How can a small helical protein grip a surface that is oily in the middle and positively charged at its edges? Nonpolar side chains need a close fit, while charged ones need water or a suitable partner. This problem arises on a bacterial NADPH-dependent FMN reductase-like domain-containing protein.

The target sequence is: MSGRKSMKVKLIVLFFLLSTNLYAGPRILILVAGMDNNVVLGKELKSIADKKGAQTTIVELEKLDLPLYFPSKEKNPGIMAKGRIKKFRQQMYQAQSFVFCVPEYSGGLPPVLANAIAWVSRKGPTKDWRYAFKNKKVVLCSWSQSKGNRVLEDMNTMFDYCGMKIMSEKIQINSQKRKNSRNLNRAISQLI

The starting binder, a 63-residue minibinder, is: SEEDDERLREILTPIVRKLFAADGETPTDAEINVFFEAIRPISRAAPDPNEVDSALLAINGQV

The predicted pose of the binder on its target:
Amino acid sequence: MSGRKSMKVKLIVLFFLLSTNLYAGPRILILVAGMDNNVVLGKELKSIADKKGAQTTIVELEKLDLPLYFPSKEKNPGIMAKGRIKKFRQQMYQAQSFVFCVPEYSGGLPPVLANAIAWVSRKGPTKDWRYAFKNKKVVLCSWSQSKGNRVLEDMNTMFDYCGMKIMSEKIQINSQKRKNSRNLNRAISQLI
Amino acid sequence: SEEDDERLREILTPIVRKLFAADGETPTDAEINVFFEAIRPISRAAPDPNEVDSALLAINGQV
């Protein structure tokens, strides 16, 4: 084999890429379920976060089109679904923190949220099934026809179990609590 | 910790393999360990333990 290329050059390349990615700003993933209101809320929170120097991405959970999770499905989820699951997992892994904007359905979590978390809370880049979540900050948001207090509590329970750091400033919008720009800004500032 | 080291190795190894593959090479375990030992102090010094992991995962998508 002709001369092997210098490891020093490869190390320099890696350090350069690491420096560039470390200084690009915090990576925030905003996950949205439901329709109009929570999508609007997610977009507003993205605008606030981006203005504060974050790199934010919105994922609409219904548009992921993930199959229903159950253990036997993991091995063979279907050819097309495998790519969608892998892509979504990578988005979750790369995020430093999260925002969830969801409605309250049937007094609890929307099914699409529970399903998405089930697919991600599995062994992935490491043996730790909580890898995508553990020690990451999360802001909990709900804009619901109901009060929205139950879905906020259910997300708190689920994400605490997954090892997330749940931020104290939450967003709860309903017929009795209108959208409030100070609340939105405080909520995002917890992730900056 | 030993858990943090294992996590870093699992994330870093595919990146190192891609860097070598760009030159038509495959790294040895010893060579992978050189990269691990170079990055570990940076990972350990980070105030947010997920910051370096997030950056490395982004790099894996770039290389």

No experiment stands behind the structures or binding outcomes here; all are computed predictions.

In the starting model, binder helices 2 and 3 cover the target's hydrophobic stretch from M7 to L22. Acidic binder residues meet the target's R4 and K10, and helix 3 also reaches target Y93, Q94 and Y131. Each round is compared with the parent sequence, meaning the best design so far.

## Round 1: position 6

If E6→D were the only difference from the parent sequence, would binding remain the same? Yes, it is predicted to stay about the same.

In binder helix 1, E6 only grazes target K127. Aspartate keeps the charge on a shorter side chain and finds no steady partner. So faint a contact probably contributes little, and the parent sequence stays.

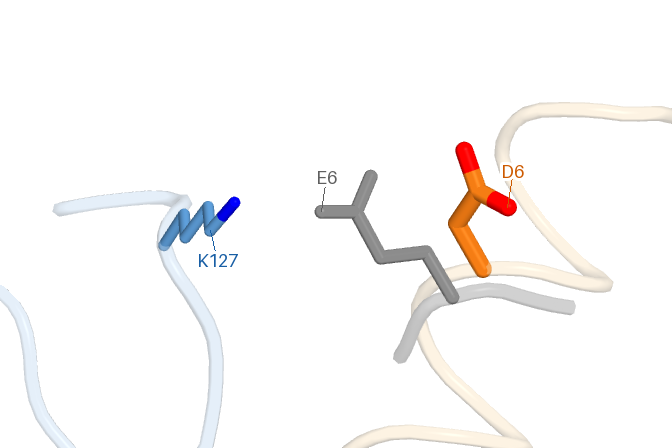
E6→D near target K127, with the old side chain in gray, the new one in orange and target residues in blue. Each close-up shows one of several predicted models, with close polar atoms joined by dashes; the text goes by what most predictions agree on, which may be fewer bonds.

## Round 2: position 48

Does D48→M disrupt the binder's association with the target? No, predicted association is essentially unaffected.

The binder's loop residue D48 has no lasting target contact, and methionine merely brushes target Q96. Elsewhere, binder N50 loses its hydrogen bond to the target's N135 backbone, and binder I59 leaves target L14. The added nonpolar surface seems to find little to cover, and the swap is not kept.

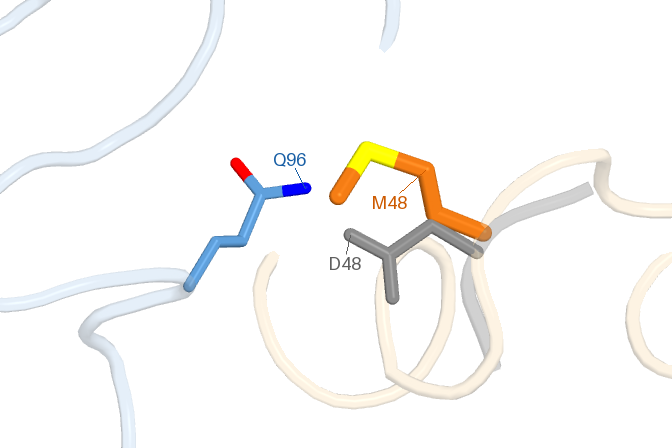
D48→M beside target Q96.

## Round 3: position 19

Does L19→A tend to improve or spoil binding? It is predicted to spoil it badly.

L19, in binder helix 1, only skims target K10, V13 and L14, yet the alanine variant cannot be placed reliably on the target. Such light contacts hardly explain the loss. Leucine may also support the binder's own helical packing, which a methyl group could not do as well. L19 stays.

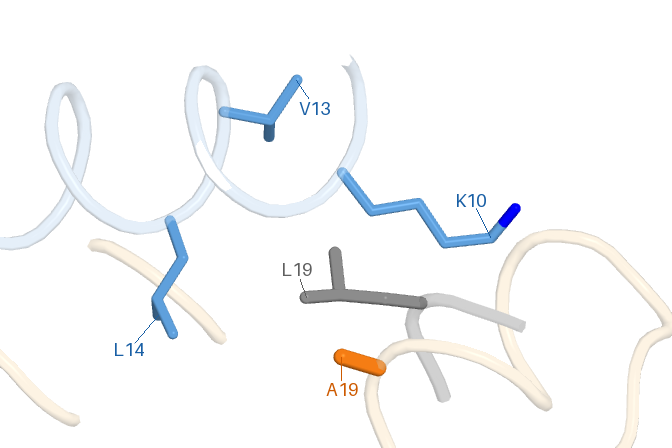
L19→A laid onto the parent's pose, with target K10, V13 and L14.

## Round 4: position 20

With F20→L as the sole change, would binding hold steady? No, it is predicted to fall sharply.

The F20 ring, in binder helix 1, rests against target R4 and K10, whereas leucine scarcely reaches K10. Binder E25 also loses its salt bridge to K10 and its hydrogen bond to the target's K5 backbone. New contacts, including binder A38 against target F15, do not compensate. A broad ring probably supports those long basic side chains better than a branched group does, and F20 is retained.

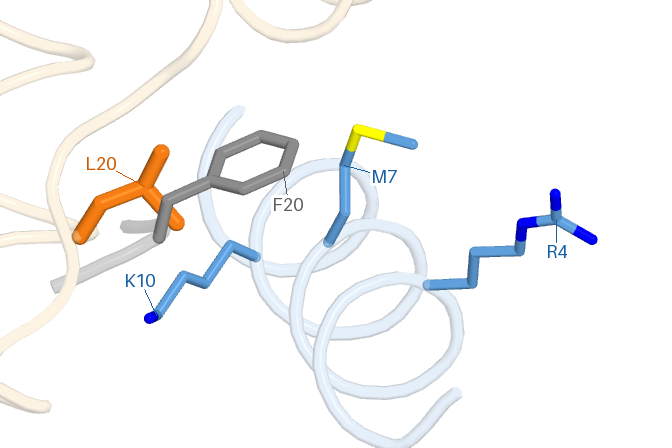
F20→L with target R4, M7 and K10.

## Round 5: positions 26 and 57

Do T26→E and L57→Y together disrupt association? No, they are predicted to promote it greatly.

In the binder's loop, T26 makes a backbone hydrogen bond to target R4, which E26 barely reaches. In helix 3, L57 lies against target Y93, Q94 and Y131, and tyrosine extends that coverage to Q90. Binder D53 gains a hydrogen bond to Y131, while binder E10, I11 and N50 lose contacts nearby.

A ring with a polar tip plausibly suits this patch of aromatics and amides, but neither swap is tested alone, so the credit cannot be divided. Both enter the parent sequence.

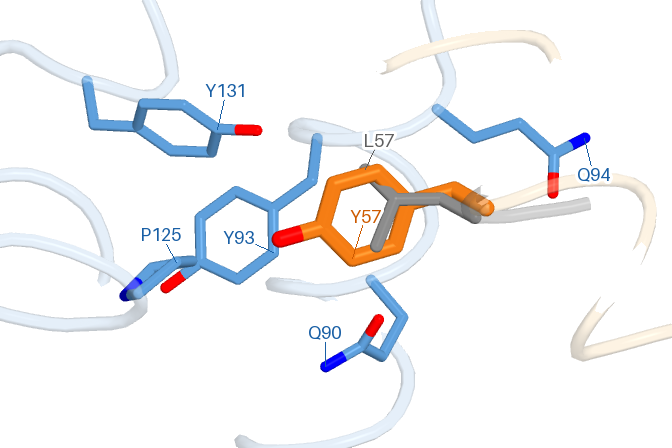
L57→Y with target Q90, Y93, Q94, P125 and Y131.

## Round 6: position 25

Is E25→D likely to help or harm binding? It seems to do neither in the prediction.

The binder's loop residue E25 leans on target R4, hydrogen-bonds to the K5 backbone and forms a salt bridge with K10. The shorter aspartate pairs with R4 instead, while binder D23 takes up the bond to K5. This basic patch apparently accepts more than one arrangement of acids. The parent sequence keeps E25.

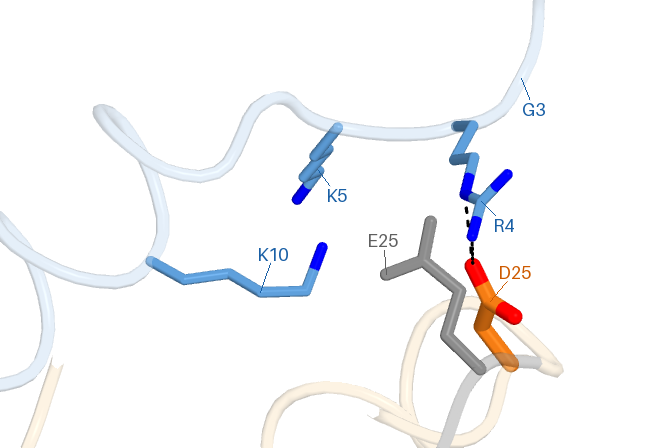
E25→D with target G3, R4, K5 and K10.

## Round 7: position 31

If only E31→N set the variant apart from the parent sequence, would binding be unchanged? No, a large decrease is predicted.

E31, in binder helix 2, forms a salt bridge with target R4 and lies against M7. With asparagine, no dependable binding arrangement emerges. It is shorter, uncharged and less comfortable in a helix, and any of these differences could matter. The swap is dropped.

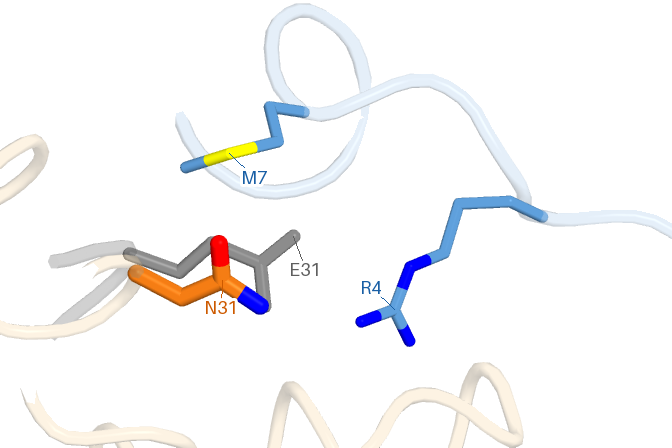
E31→N superimposed on the parent's pose, with target R4 and M7.

## Round 8: position 50

Does N50→M disturb association? No, the prediction leaves it about where it was.

In the current parent sequence, N50 of helix 3 hydrogen-bonds to the target's K134 backbone and rests on K136. Methionine cannot donate that bond and settles against target Y131 instead. This looks like an even trade of polar for nonpolar contact, and N50 remains.

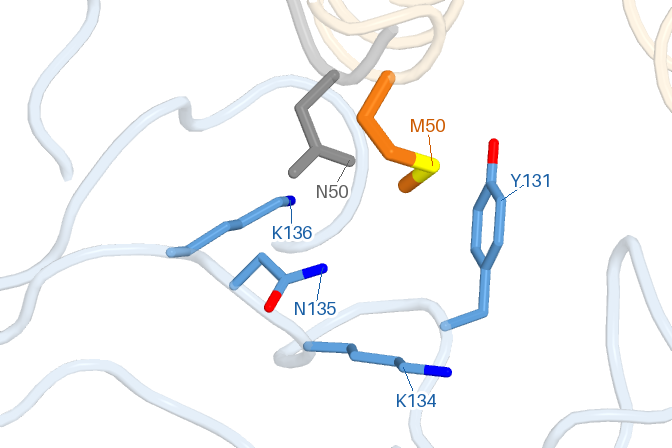
N50→M with target Y131, K134, N135 and K136.

## Round 9: position 59

Would I59→V tend to improve binding or spoil it? It tends to spoil it, according to the prediction.

From binder helix 3, I59 spans target L14, L17 and L18. Valine, one carbon smaller, reaches only L17. Gains elsewhere, including a salt bridge from binder E6 to target K127, do not offset this. The leucine cluster appears to need the extra reach, so I59 stays.

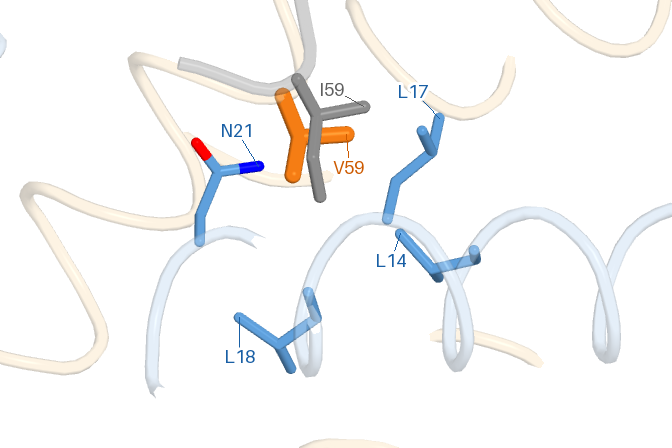
I59→V with target L14, L17, L18 and N21.

## Round 10: positions 42 and 57

Would binding stay the same with both I42→V and Y57→A? No, it is predicted to drop steeply.

I42, in binder helix 2, covers target F15 and L18, while binder Y57 covers target Q90, Y93, Q94 and Y131. The variant has no trustworthy bound model. Shrinking both side chains probably leaves gaps at two separate patches, though the share of each is unknown. Neither swap is kept.

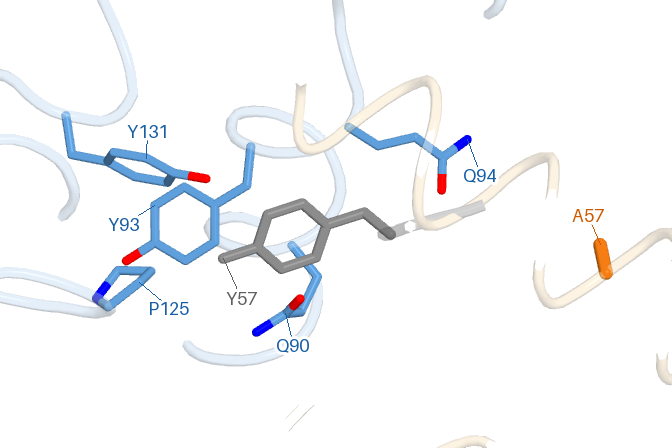
Y57→A laid onto the parent's pose, with target Q90, Y93, Q94, P125 and Y131.

## Round 11: positions 55 and 59

Does combining A55→E with I59→V disrupt association? Yes, severe disruption is predicted.

A55, in binder helix 3, fits against target N21 and L22, one turn from where binder I59 meets the target's leucines. The variant finds no convincing placement. Since I59→V alone costs less, glutamate probably adds to the damage by forcing bulk and charge into a snug spot. Both swaps are discarded.

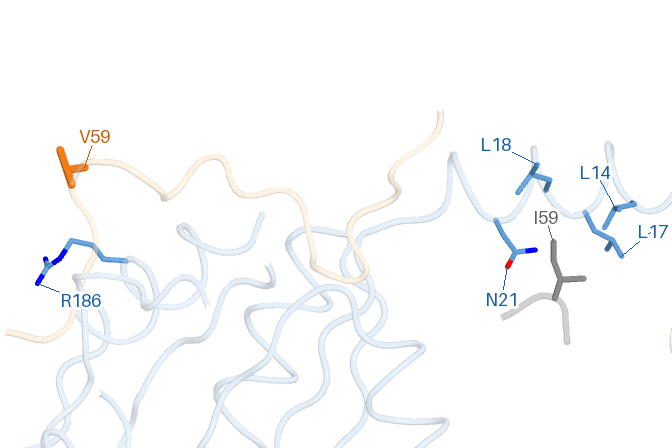
I59→V overlaid on the parent's pose, with target L14, L17, L18, N21 and R186.

## Round 12: position 26

Does E26→A tend to benefit or impair binding? It is predicted to impair it greatly.

The binder's loop residue E26 hardly touches target R4, yet with alanine the complex cannot be modelled with confidence. The contacts do not explain this. Threonine and glutamate both allow a bound model, so a polar side chain may help shape the loop. E26 stays.

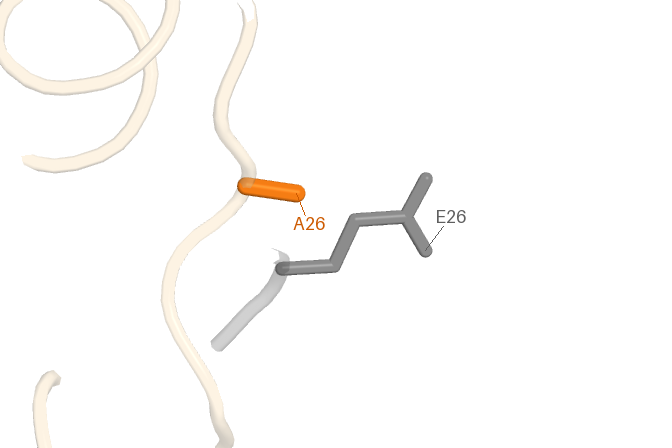
E26→A laid onto the parent's pose, with no target residue near enough to draw.

## Round 13: position 51

If E51→R were the one change to the parent sequence, would binding remain the same? No, it is predicted to increase.

E51, in binder helix 3, rests on target L22. Arginine hydrogen-bonds to the L22 backbone and stretches across target G25, P26 and Q96. Its length and ability to donate hydrogen bonds likely suit the end of this target helix, where backbone carbonyls tend to be exposed.

Elsewhere, binder E3 pairs with target K134, and binder D53 loses its bond to target Y131. Binder R7 leaves target T126 for the Y131 backbone, coming close to the like-charged K136. R51 is carried forward.

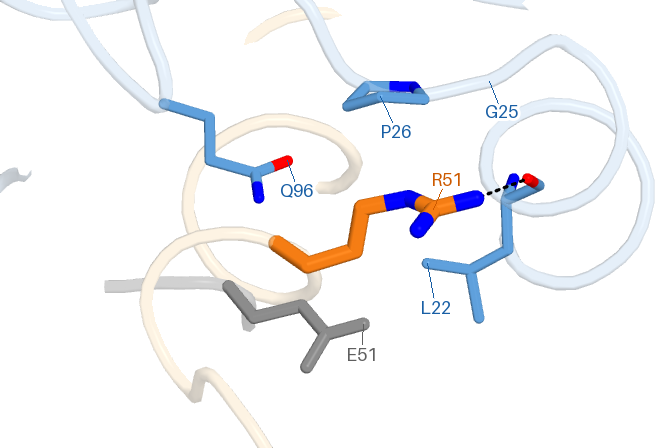
E51→R with target L22, G25, P26 and Q96.

## Round 14: positions 20 and 31

Do F20→S and E31→Y together interfere with association? Yes, they are predicted to weaken it.

At binder position 20, serine loses the ring's packing on target R4 and only grazes K10. At position 31, tyrosine gives up the R4 salt bridge, but still covers target M7 and hydrogen-bonds to K10. Binder D23 and E25 also lose contacts around R4 and K5.

The decline is milder than with F20→L or E31→N alone. Perhaps tyrosine partly replaces the missing ring, though the pair cannot be untangled. The parent sequence is unchanged.

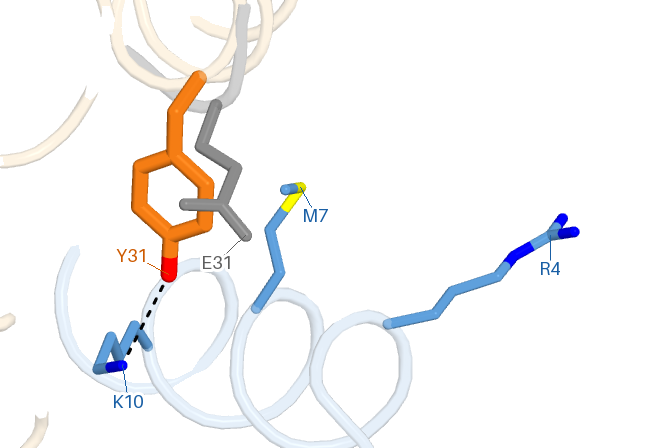
E31→Y with target R4, M7 and K10.

## Round 15: position 20

Does the F20→E swap tend to improve or spoil binding to the target? It is predicted to spoil it severely.

Binder F20 lies against target R4 and K10, so an acid might seem a natural partner, yet the variant yields no reliable complex. Together with the leucine and serine results, this suggests that the position needs a broad packing surface, which opposite charge cannot replace. F20 stays.

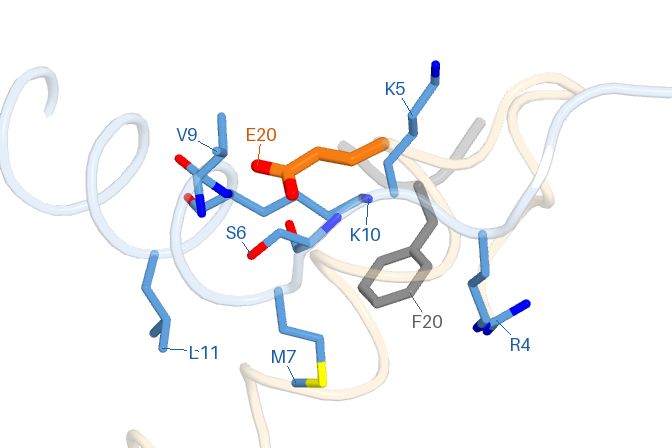
F20→E superimposed on the parent's pose, with target R4, K5, S6, M7, V9, K10 and L11.

## Round 16: position 60

With N60→L alone, would binding be unchanged? No, an increase is predicted.

N60, in binder helix 3, has no steady target partner, and leucine only brushes target Q90. Elsewhere, binder F35 gains packing on target L14, and binder A38 on target F15. Binder R7 returns to target T126, giving up its Y131 backbone bond and moving away from K136, while the salt bridge from binder E3 to target K134 disappears.

The direct contact explains little. Leucine favors helices more than asparagine does, so it may steady helix 3 and help seat the binder. The swap is kept.

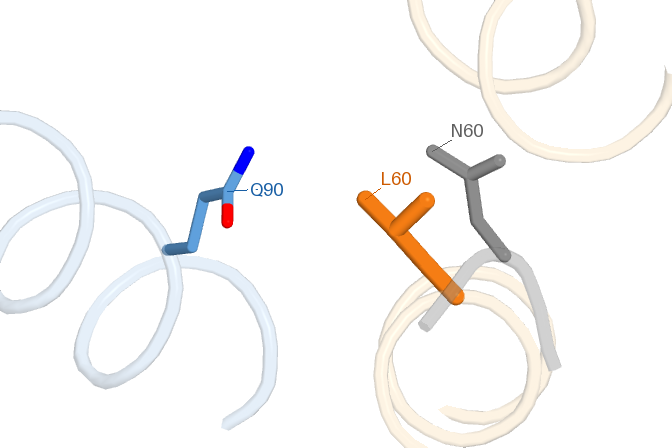
N60→L beside target Q90.

## What the predictions favor

The best design overall carries T26→E, E51→R, L57→Y and N60→L. It is predicted to bind far better than the starting binder, with a confidently modelled interface.

Its sequence is: SEEDDERLREILTPIVRKLFAADGEEPTDAEINVFFEAIRPISRAAPDPNRVDSALYAILGQV

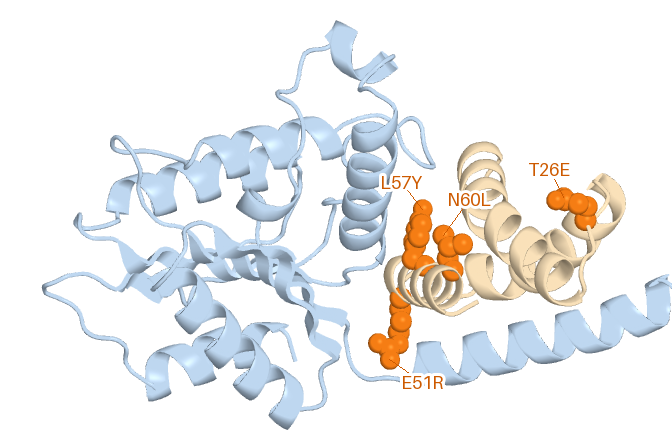
The whole final complex, with the target in pale blue, the binder in pale orange and side chains that differ from the start as orange spheres.

The predictions favor close nonpolar coverage of the target's M7, L11, L14, F15, L17 and L18, supplied by binder V34, F35, A38, I39, I42 and I59. Of these, only I59 is tested alone, and it prefers isoleucine to valine. Binder position 55 probably needs to stay small.

At the basic end, the models favor the ring of binder F20 against target M7 and K10, with binder D23 and E25 as acidic partners for K10. Glutamate is retained at binder positions 26 and 31, although neither contacts target R4 steadily in the final model.

Along binder helix 3, the predictions favor arginine at 51 to reach the target's L22 backbone, and leucine at 60. Tyrosine at 57 covers target Q90, Y93 and Q94, though its benefit is seen only alongside E26. Binder positions 6, 48 and 50 tolerate the swaps tried.

The predictions argue against shrinking side chains over the hydrophobic stretch, replacing the F20 ring, or putting asparagine at binder position 31. They also disfavor trimming binder L19 or E26 to alanine, even though both barely meet the target.